Client: The target is the esterase YqiA from Anaerobiospirillum.

Target sequence: MLIAYVHGFLSGPNAVKSTILKNYLKEHEPELCFDAPDFPDTPKEAYEYLEAYFKKAQKSHDKICLVGSSMGGFFSTLMADKFGFKAALLNPCVHPQDYFKDLVGSQHNAATDVYFELHNDMLAYICYLDSRCKVNSDRLFVLLQRGDEVLDYTKAQSFYAGCKMDIEDGGCHTFDNFESKIPSILEFFKA

Starting minibinder: QISEEEEEIEEMDRKFIEKLVRQYGGSKEAEKTLKYLAKQPELREIVKEVLEKMGKPELFEKLLQ

Predicted structure:
């Protein structure tokens, strides 16, 4: 089984939660494969990269499960539907166009040191992807922290209604105590 | 040949375009999104068909500006 970490906007494959997950699997589940694809910051290029990545990964792995954070949670929802994967979603971004409209302009991904422009056409593309975003409730485990200062957790609670949920008081957008959730995430993937 | 998944996606696209057409003139986001979709080669004919069905065929040329 491959466990793939799908990072958020302005993040990268070596983010804190990715490193925590990688180290946990190496110690406790050494038979499981781990990868964190390094995909572009721009929405269309990210989607196309992830689509090609998972199509290729299906040739090498009998089972694939995703852990997606924030914007990576949005992409993981799309990939879970397209390829039939299970996914755990950490503070997932719902209707990303609502947040990205304030980000139009010059951007710097400090995690990868990449500079890029966010344009209105990219917002239109996000709206289009969102229109096709289908929730397969049996394949998704949604983990929310009510203290999320970036995203309104109630939007994810409503959008993913019917999915397995872990809604925790307090916490933050980057997901406090993520390591403590890994056992329940793996239990969901193995079920 | 069109799979069941491809038919479902096309129907979702049509419903989304219909929503944008209903919002045209009242939402700048809807106008920008509809203009973007009309310029995509894979969606251009679907946008045109939806506009004709909704009695707004003249809007198509405006979207391409």
């Amino acid at each position: 089984m491959l466990i793939a970490y799908v990072h958020g906007f302005l993040s990268g494959p070596n983010a804190v939660k990715s490193t925590i997950l990688k180290n946990y699997l190496k110690e406790h589940e050494p038979e499981l494969c781990f990868d964190a694809p390094d995909f572009p910051d721009t929405p269309k290029e990210a989607y196309e990269y992830l689509e090609a990545y998972f199509k290729k990964a299906q040739k090498s792995h009998d089972k694939i499960c995703l852990v997606g954070s924030s914007m990576g949670g949005f992409f993981s929802t799309l990939m879970a539907d397209k390829f039939g994967f299970k996914a755990a979603l950490l503070n997932p971004c719902v209707h990303p166009q609502d947040y990205f409209k304030d980000l139009v302009g010059s951007q710097h991904n400090a995690a990868t040191d990449v500079y890029f422009e966010l344009h209105n056409d990219m917002l239109a593309y996000i709206c289009y992807l969102d229109s096709r975003c289908k929730v397969n409730s049996d394949r998704l485990f949604v983990l929310l922290q009510r203290g999320d200062e970036v995203l309104d957790y109630t939007k994810a609670q409503s959008f993913y209604a019917g999915c397995k949920m872990d809604i925790e008081d307090g916490g933050c957008h980057t997901f406090d105590n993520f390591e403590s959730k890994i056992p329940s995430i793996l239990e969901f993937f193995k079920a | 040949q069109i799979s069941e998944e491809e038919e479902e996606i096309e129907e979702m696209d049509r419903k989304f375009i219909e929503k944008l057409v209903r919002q045209y003139g009242g939402s700048k986001e809807a106008e920008k999104t509809l203009k973007y979709l009309a310029k995509q080669p894979e969606l251009r004919e679907i946008v045109k068909e939806v506009l004709e069905k909704m009695g707004k065929p003249e809007l198509f040329e405006k979207l391409l500006q």

Consultant: Every structure and binding outcome here is computed rather than measured.

Client: For the first step, is the I9E/E29M variant predicted to bind more tightly than the starting design?

Consultant: Yes, more tightly, and it becomes the working design. On the binder's first helix, Ile9 only grazes target Arg132, whereas Glu9 rests against it and forms a salt bridge. On the second helix, Met29 keeps Glu29's contact with target Cys127 and adds Leu123, hydrophobic neighbours that plausibly suit methionine. Binder Asp13 also gains a salt bridge to Arg132, and binder Lys32 meets target Asn120. The changes come together, so neither earns sole credit.

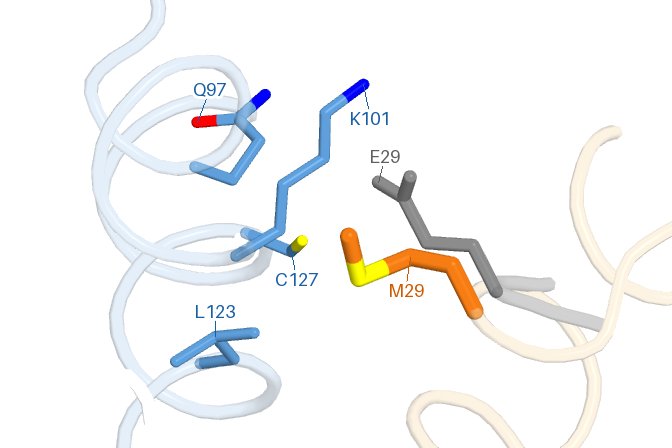
E29M beside target Gln97, Lys101, Leu123 and Cys127, with the old side chain gray, the new one orange and target residues blue. Each close-up shows one of several predicted models, with close polar atoms joined by dashes; a bond that most other predictions lack is treated as absent in the text.

Client: Is E9Q bad news for binding?

Consultant: Yes, the prediction is bad news, so Glu9 stays. Gln9 still lies against target Arg132, but a hydrogen bond replaces the salt bridge. The two side chains are similar in size, which suggests that the lost charge accounts for the difference.

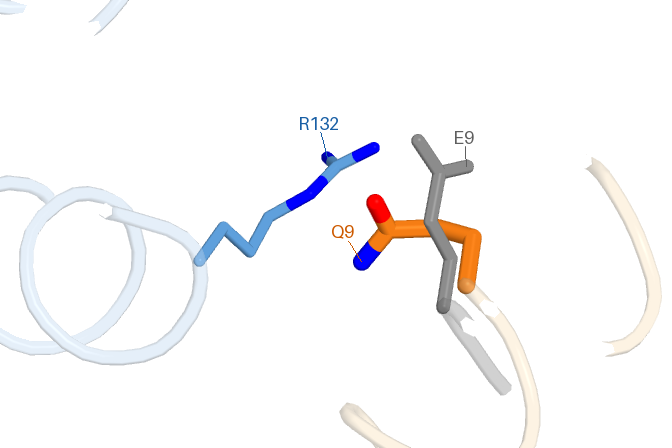
E9Q beside target Arg132.

Client: Does F16K gain or lose affinity compared with the working design?

Consultant: It loses a great deal of predicted affinity and is dropped. Phe16, on the binder's first helix, sits against target Cys127, Tyr128 and Ser131. With lysine, the binder cannot be placed reliably, so there are no new contacts to describe. A flexible, charged chain is probably a poor substitute for a broad ring on this patch.

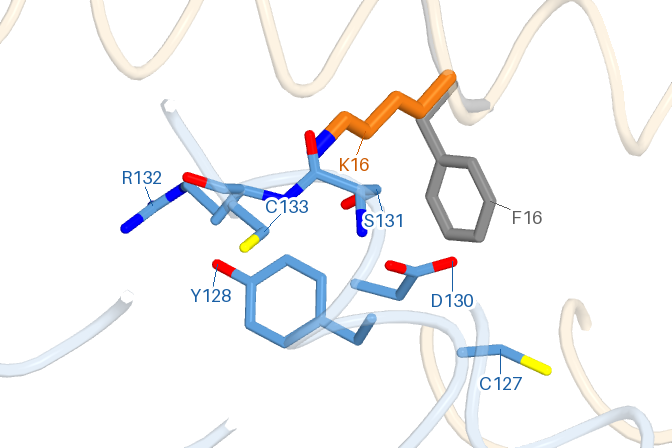
F16K laid onto the earlier design's pose, with target Cys127, Tyr128, Asp130, Ser131, Arg132 and Cys133.

Client: How would you classify E9Y for affinity: enhancing, neutral or detrimental?

Consultant: Enhancing, as modelled, and Tyr9 joins the working design. It gives up the salt bridge to target Arg132 but still leans on that residue, and it forms a hydrogen bond to target Asp81. Binder Lys32 loses its contact with target Asn120. A ring against the arginine plus a new polar partner seems to outweigh the charge pair.

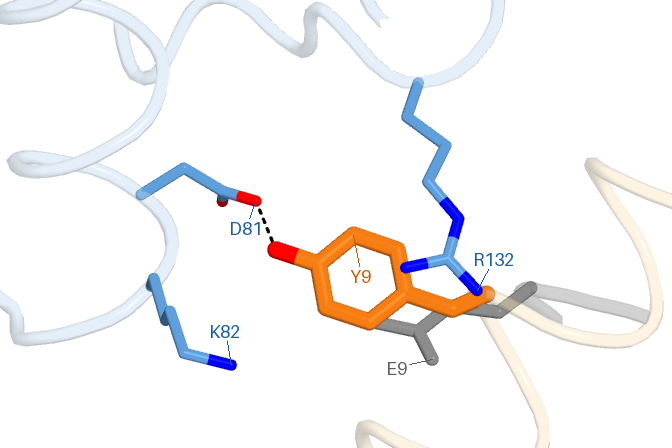
E9Y with target Asp81, Lys82 and Arg132.

Client: And K32N: good idea or bad idea for binding?

Consultant: Good idea: predicted affinity rises, and Asn32 is carried forward. On the binder's second helix, Lys32 only brushes target Asn120 and Ala124, and Asn32 only brushes Ala124, so their own contacts don't explain the gain. It may be indirect, since binder Met29 leaves target Leu123 and settles against Gln97 and Lys101.

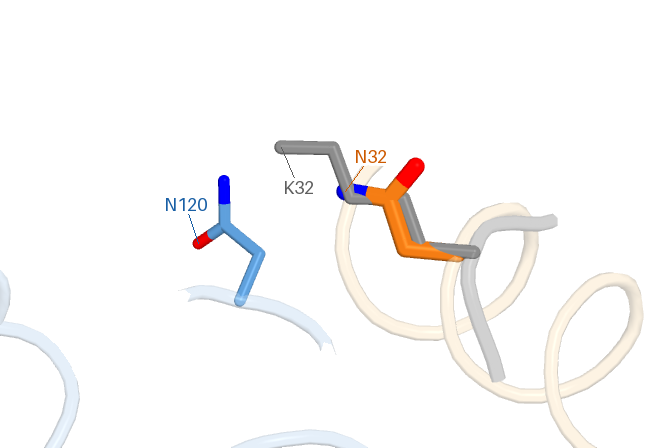
K32N near target Asn120.

Client: Does D13V/Y36W bind more tightly than the working design?

Consultant: No, far less tightly by prediction, and both changes are discarded. Binder Asp13 touches and hydrogen-bonds to target Tyr128 while pairing with Arg132. Binder Tyr36, on the second helix, covers target Asp121, Ala124 and Tyr125. The variant has no dependable bound arrangement. Valine cannot make aspartate's polar links, and tryptophan may be too bulky, but either or both could be responsible.

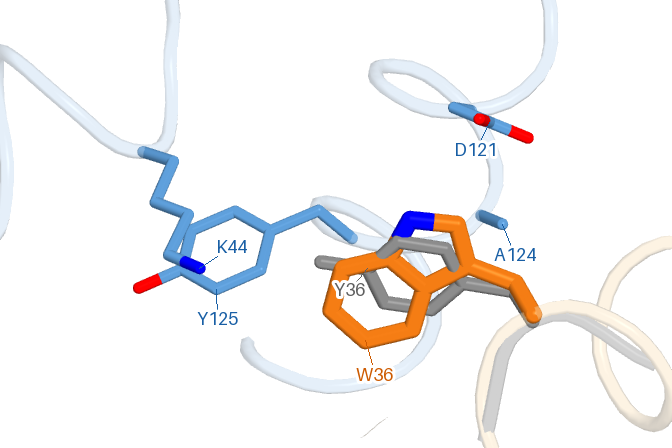
Y36W laid onto the earlier design's pose, with target Lys44, Asp121, Ala124 and Tyr125.

Client: Is Y36M bad news for the binder?

Consultant: Yes, very bad news for modelled binding, so Tyr36 stays. Met36 touches the same target residues, Asp121, Ala124 and Tyr125, though a slender chain may cover them less well than a ring. Elsewhere, binder Met29 loses target Gln97 and Lys101, and binder Glu42 comes close to the similarly charged target Glu48. A new hydrogen bond from binder Gln40 to target Lys44 evidently doesn't compensate.

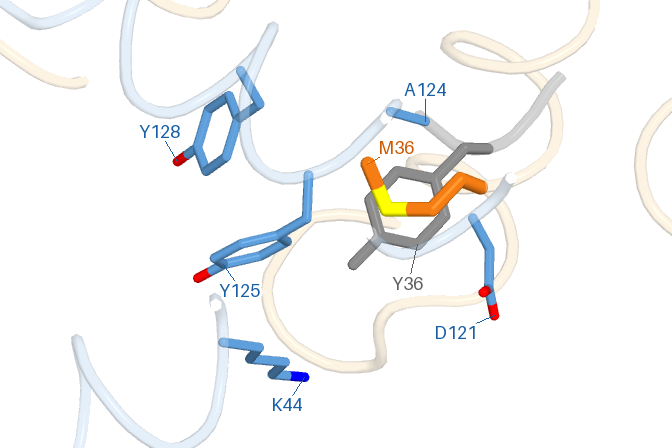
Y36M with target Lys44, Asp121, Ala124, Tyr125 and Tyr128.

Client: Explain whether T33W gains or loses affinity.

Consultant: It is predicted to lose heavily and is not kept. Thr33, on the binder's second helix, rests on target Ala124. Tryptophan extends to Leu123 and Cys127 as well, while binder Met29 loses target Gln97, Lys101 and Cys127. The large ring may be crowding out its neighbour. Binder Leu37 gains contact with Ala124, and binder Gln40 and Glu42 with target Lys44, so added contacts need not mean a better fit.

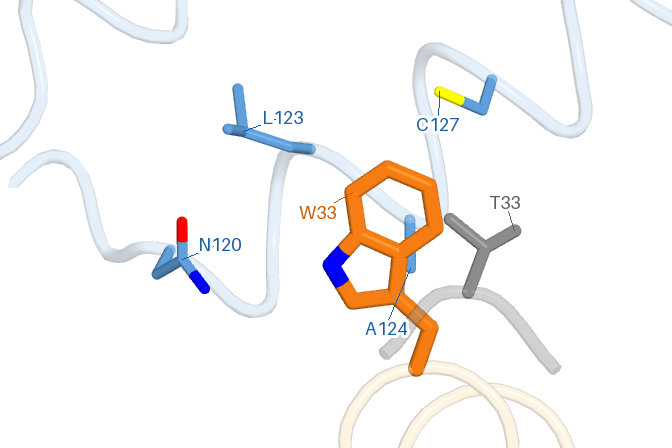
T33W with target Asn120, Leu123, Ala124 and Cys127.

Client: Is T33N enhancing, neutral or detrimental?

Consultant: Detrimental to computed affinity, though less so than tryptophan, and Thr33 remains. Asn33 keeps target Ala124 and adds Cys127, but binder Met29 again loses target Gln97, Lys101 and Cys127. Both replacements suggest that reaching toward Cys127 from here comes at the methionine's expense.

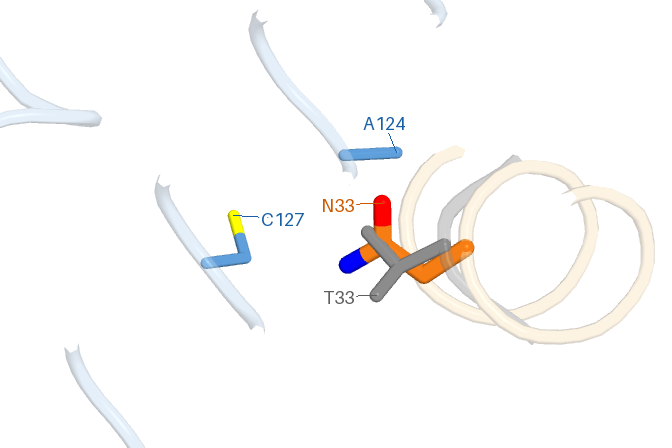
T33N with target Ala124 and Cys127.

Client: Y9F/Q40M: good idea or bad idea?

Consultant: Neither, really. Predicted binding holds about steady, and the working design is unchanged. Lacking the hydroxyl, binder Phe9 loses the hydrogen bond to target Asp81 but lies against Arg132 and Lys134. In a binder loop, Gln40 hardly reaches target Lys44, whereas Met40 contacts target Tyr128. Binder Asp13 loses its hold on Tyr128, and binder Met29 regains target Leu123. Gains and losses may cancel, so neither change is shown to be neutral alone.

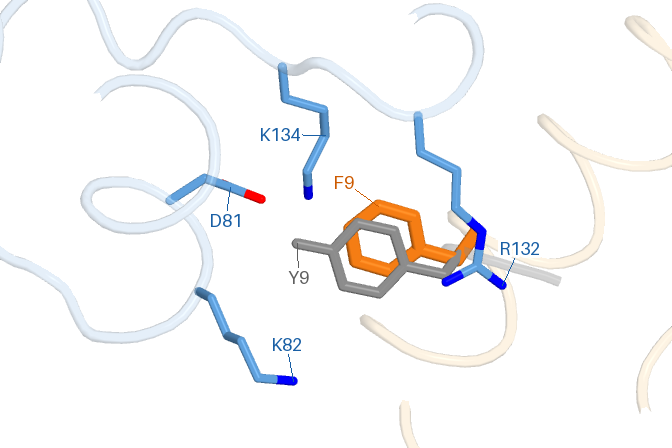
Y9F with target Asp81, Lys82, Arg132 and Lys134.

Client: Does Y9Q/L37F bind more tightly than the working design?

Consultant: No, it is expected to bind much less tightly and is set aside. Binder Gln9 trades tyrosine's contacts with target Asp81 and Arg132 for a hydrogen bond to the backbone of Ser131. On the binder's second helix, Leu37 touches target Tyr128, while Phe37 also spreads over Cys127 and Ser131. The binder shifts, gaining contacts along that helix, but its Glu8 loses a salt bridge to target Lys134 and its Met12 leaves Arg132 and Lys134. The effects of the two changes cannot be separated.

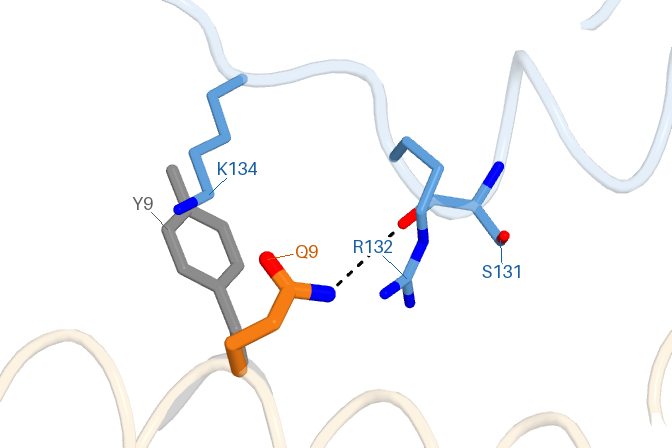
Y9Q with target Ser131, Arg132 and Lys134, the old binder laid onto the new pose.

Client: Would F16D be bad news for binding?

Consultant: Yes, the predicted loss is large, and Phe16 stays. No trustworthy placement emerges once its ring is gone from target Cys127, Tyr128 and Ser131. Side chains of either charge fare badly here, which points to a need for hydrophobic bulk.

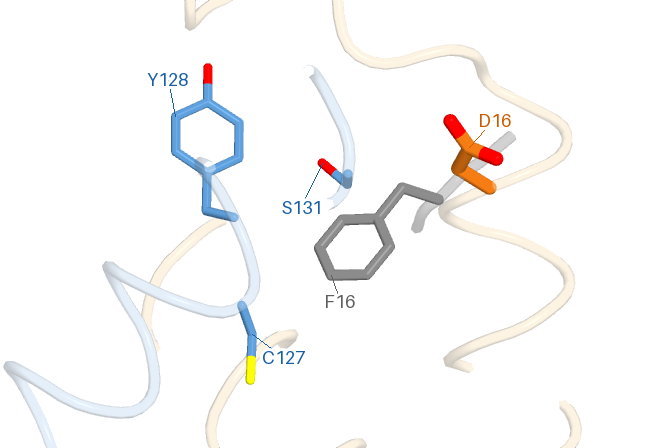
F16D laid onto the earlier design's pose, with target Cys127, Tyr128 and Ser131.

Client: Does Y36E gain or lose affinity?

Consultant: Modelled affinity falls sharply, so the change is rejected. Binder Glu36 keeps target Ala124, loses Tyr125 and puts a negative charge beside Asp121. Binder Met12 also loses target Lys134, and binder Met29 loses target Gln97 and Lys101, although binder Gln40 hydrogen-bonds to target Lys44. Repulsion probably hurts, but uncharged methionine also does badly here, so the missing tyrosine ring may be the common cause.

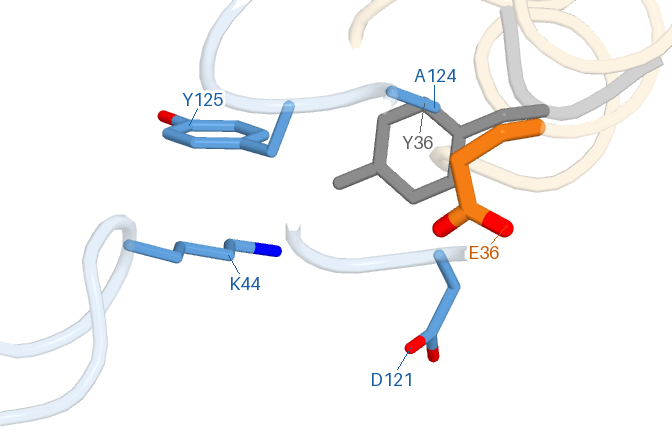
Y36E with target Lys44, Asp121, Ala124 and Tyr125.

Client: Classify L37I: enhancing, neutral or detrimental?

Consultant: Detrimental in the prediction, so the binder keeps Leu37. Both side chains touch target Tyr128, and the contacts don't explain the loss. Isoleucine branches closer to the backbone, which might fit this helical site less well.

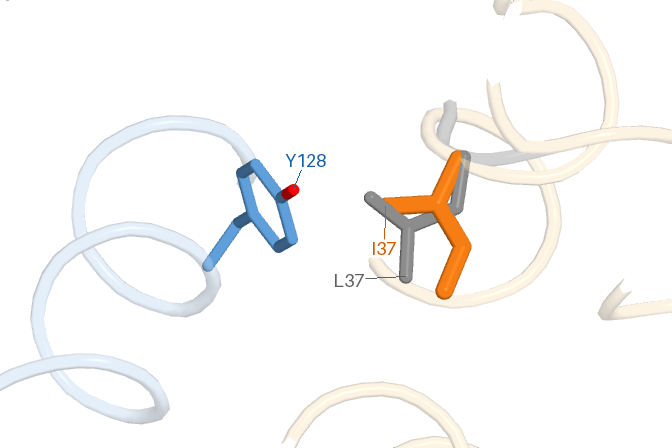
L37I beside target Tyr128.

Client: E8D/M12E: good idea or bad idea for binding?

Consultant: Bad idea; predicted binding drops steeply, and neither change is kept. On the binder's first helix, Glu8 forms a salt bridge with target Lys134, while the shorter Asp8 finds no lasting partner. Binder Met12 lies against target Arg132 and Lys134; Glu12 touches and pairs with Lys134 but loses Arg132. The relocated salt bridge apparently cannot cover the losses, though neither change is isolated.

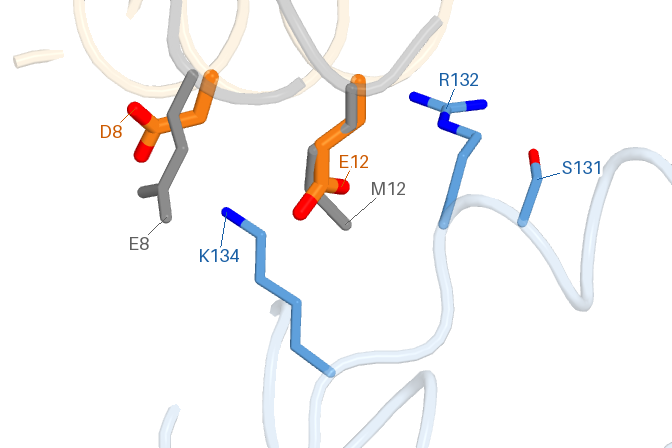
E8D/M12E with target Ser131, Arg132 and Lys134.

Client: Which design comes out best overall?

Consultant: The one carrying I9Y/E29M/K32N relative to the start. It is predicted to bind far better than the starting design, with a confidently modelled interface.

Its sequence: QISEEEEEYEEMDRKFIEKLVRQYGGSKMAENTLKYLAKQPELREIVKEVLEKMGKPELFEKLLQ

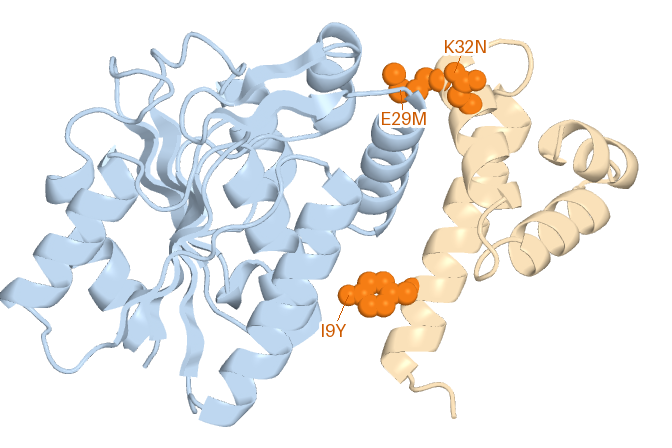
The whole final complex, with the target pale blue, the binder pale orange and side chains that differ from the start as orange spheres.

Client: What does this target want from a binder?

Consultant: The predictions favor close-fitting, mostly hydrophobic cover along the target helix that includes Asp121 through Arg132. That means binder Phe16 over Cys127, Tyr128 and Ser131, binder Tyr36 over Asp121, Ala124 and Tyr125, and binder Leu37 and Leu43 against Tyr128. They also favor a compact threonine at binder position 33, apparently leaving Met29 room to reach target Gln97, Lys101 and Cys127, and asparagine over lysine at binder position 32.

Around target Arg132 and Lys134, the favored binder combines salt bridges from Asp13 and Glu8 with packing from Met12 and Tyr9, which also hydrogen-bonds to target Asp81. The evidence for positions 8, 12, 13 and 29 comes from paired changes, and Leu43 is never varied. The predictions argue against a charge at binder position 16, methionine or glutamate at 36, tryptophan or asparagine at 33, and even the modest switch to isoleucine at 37.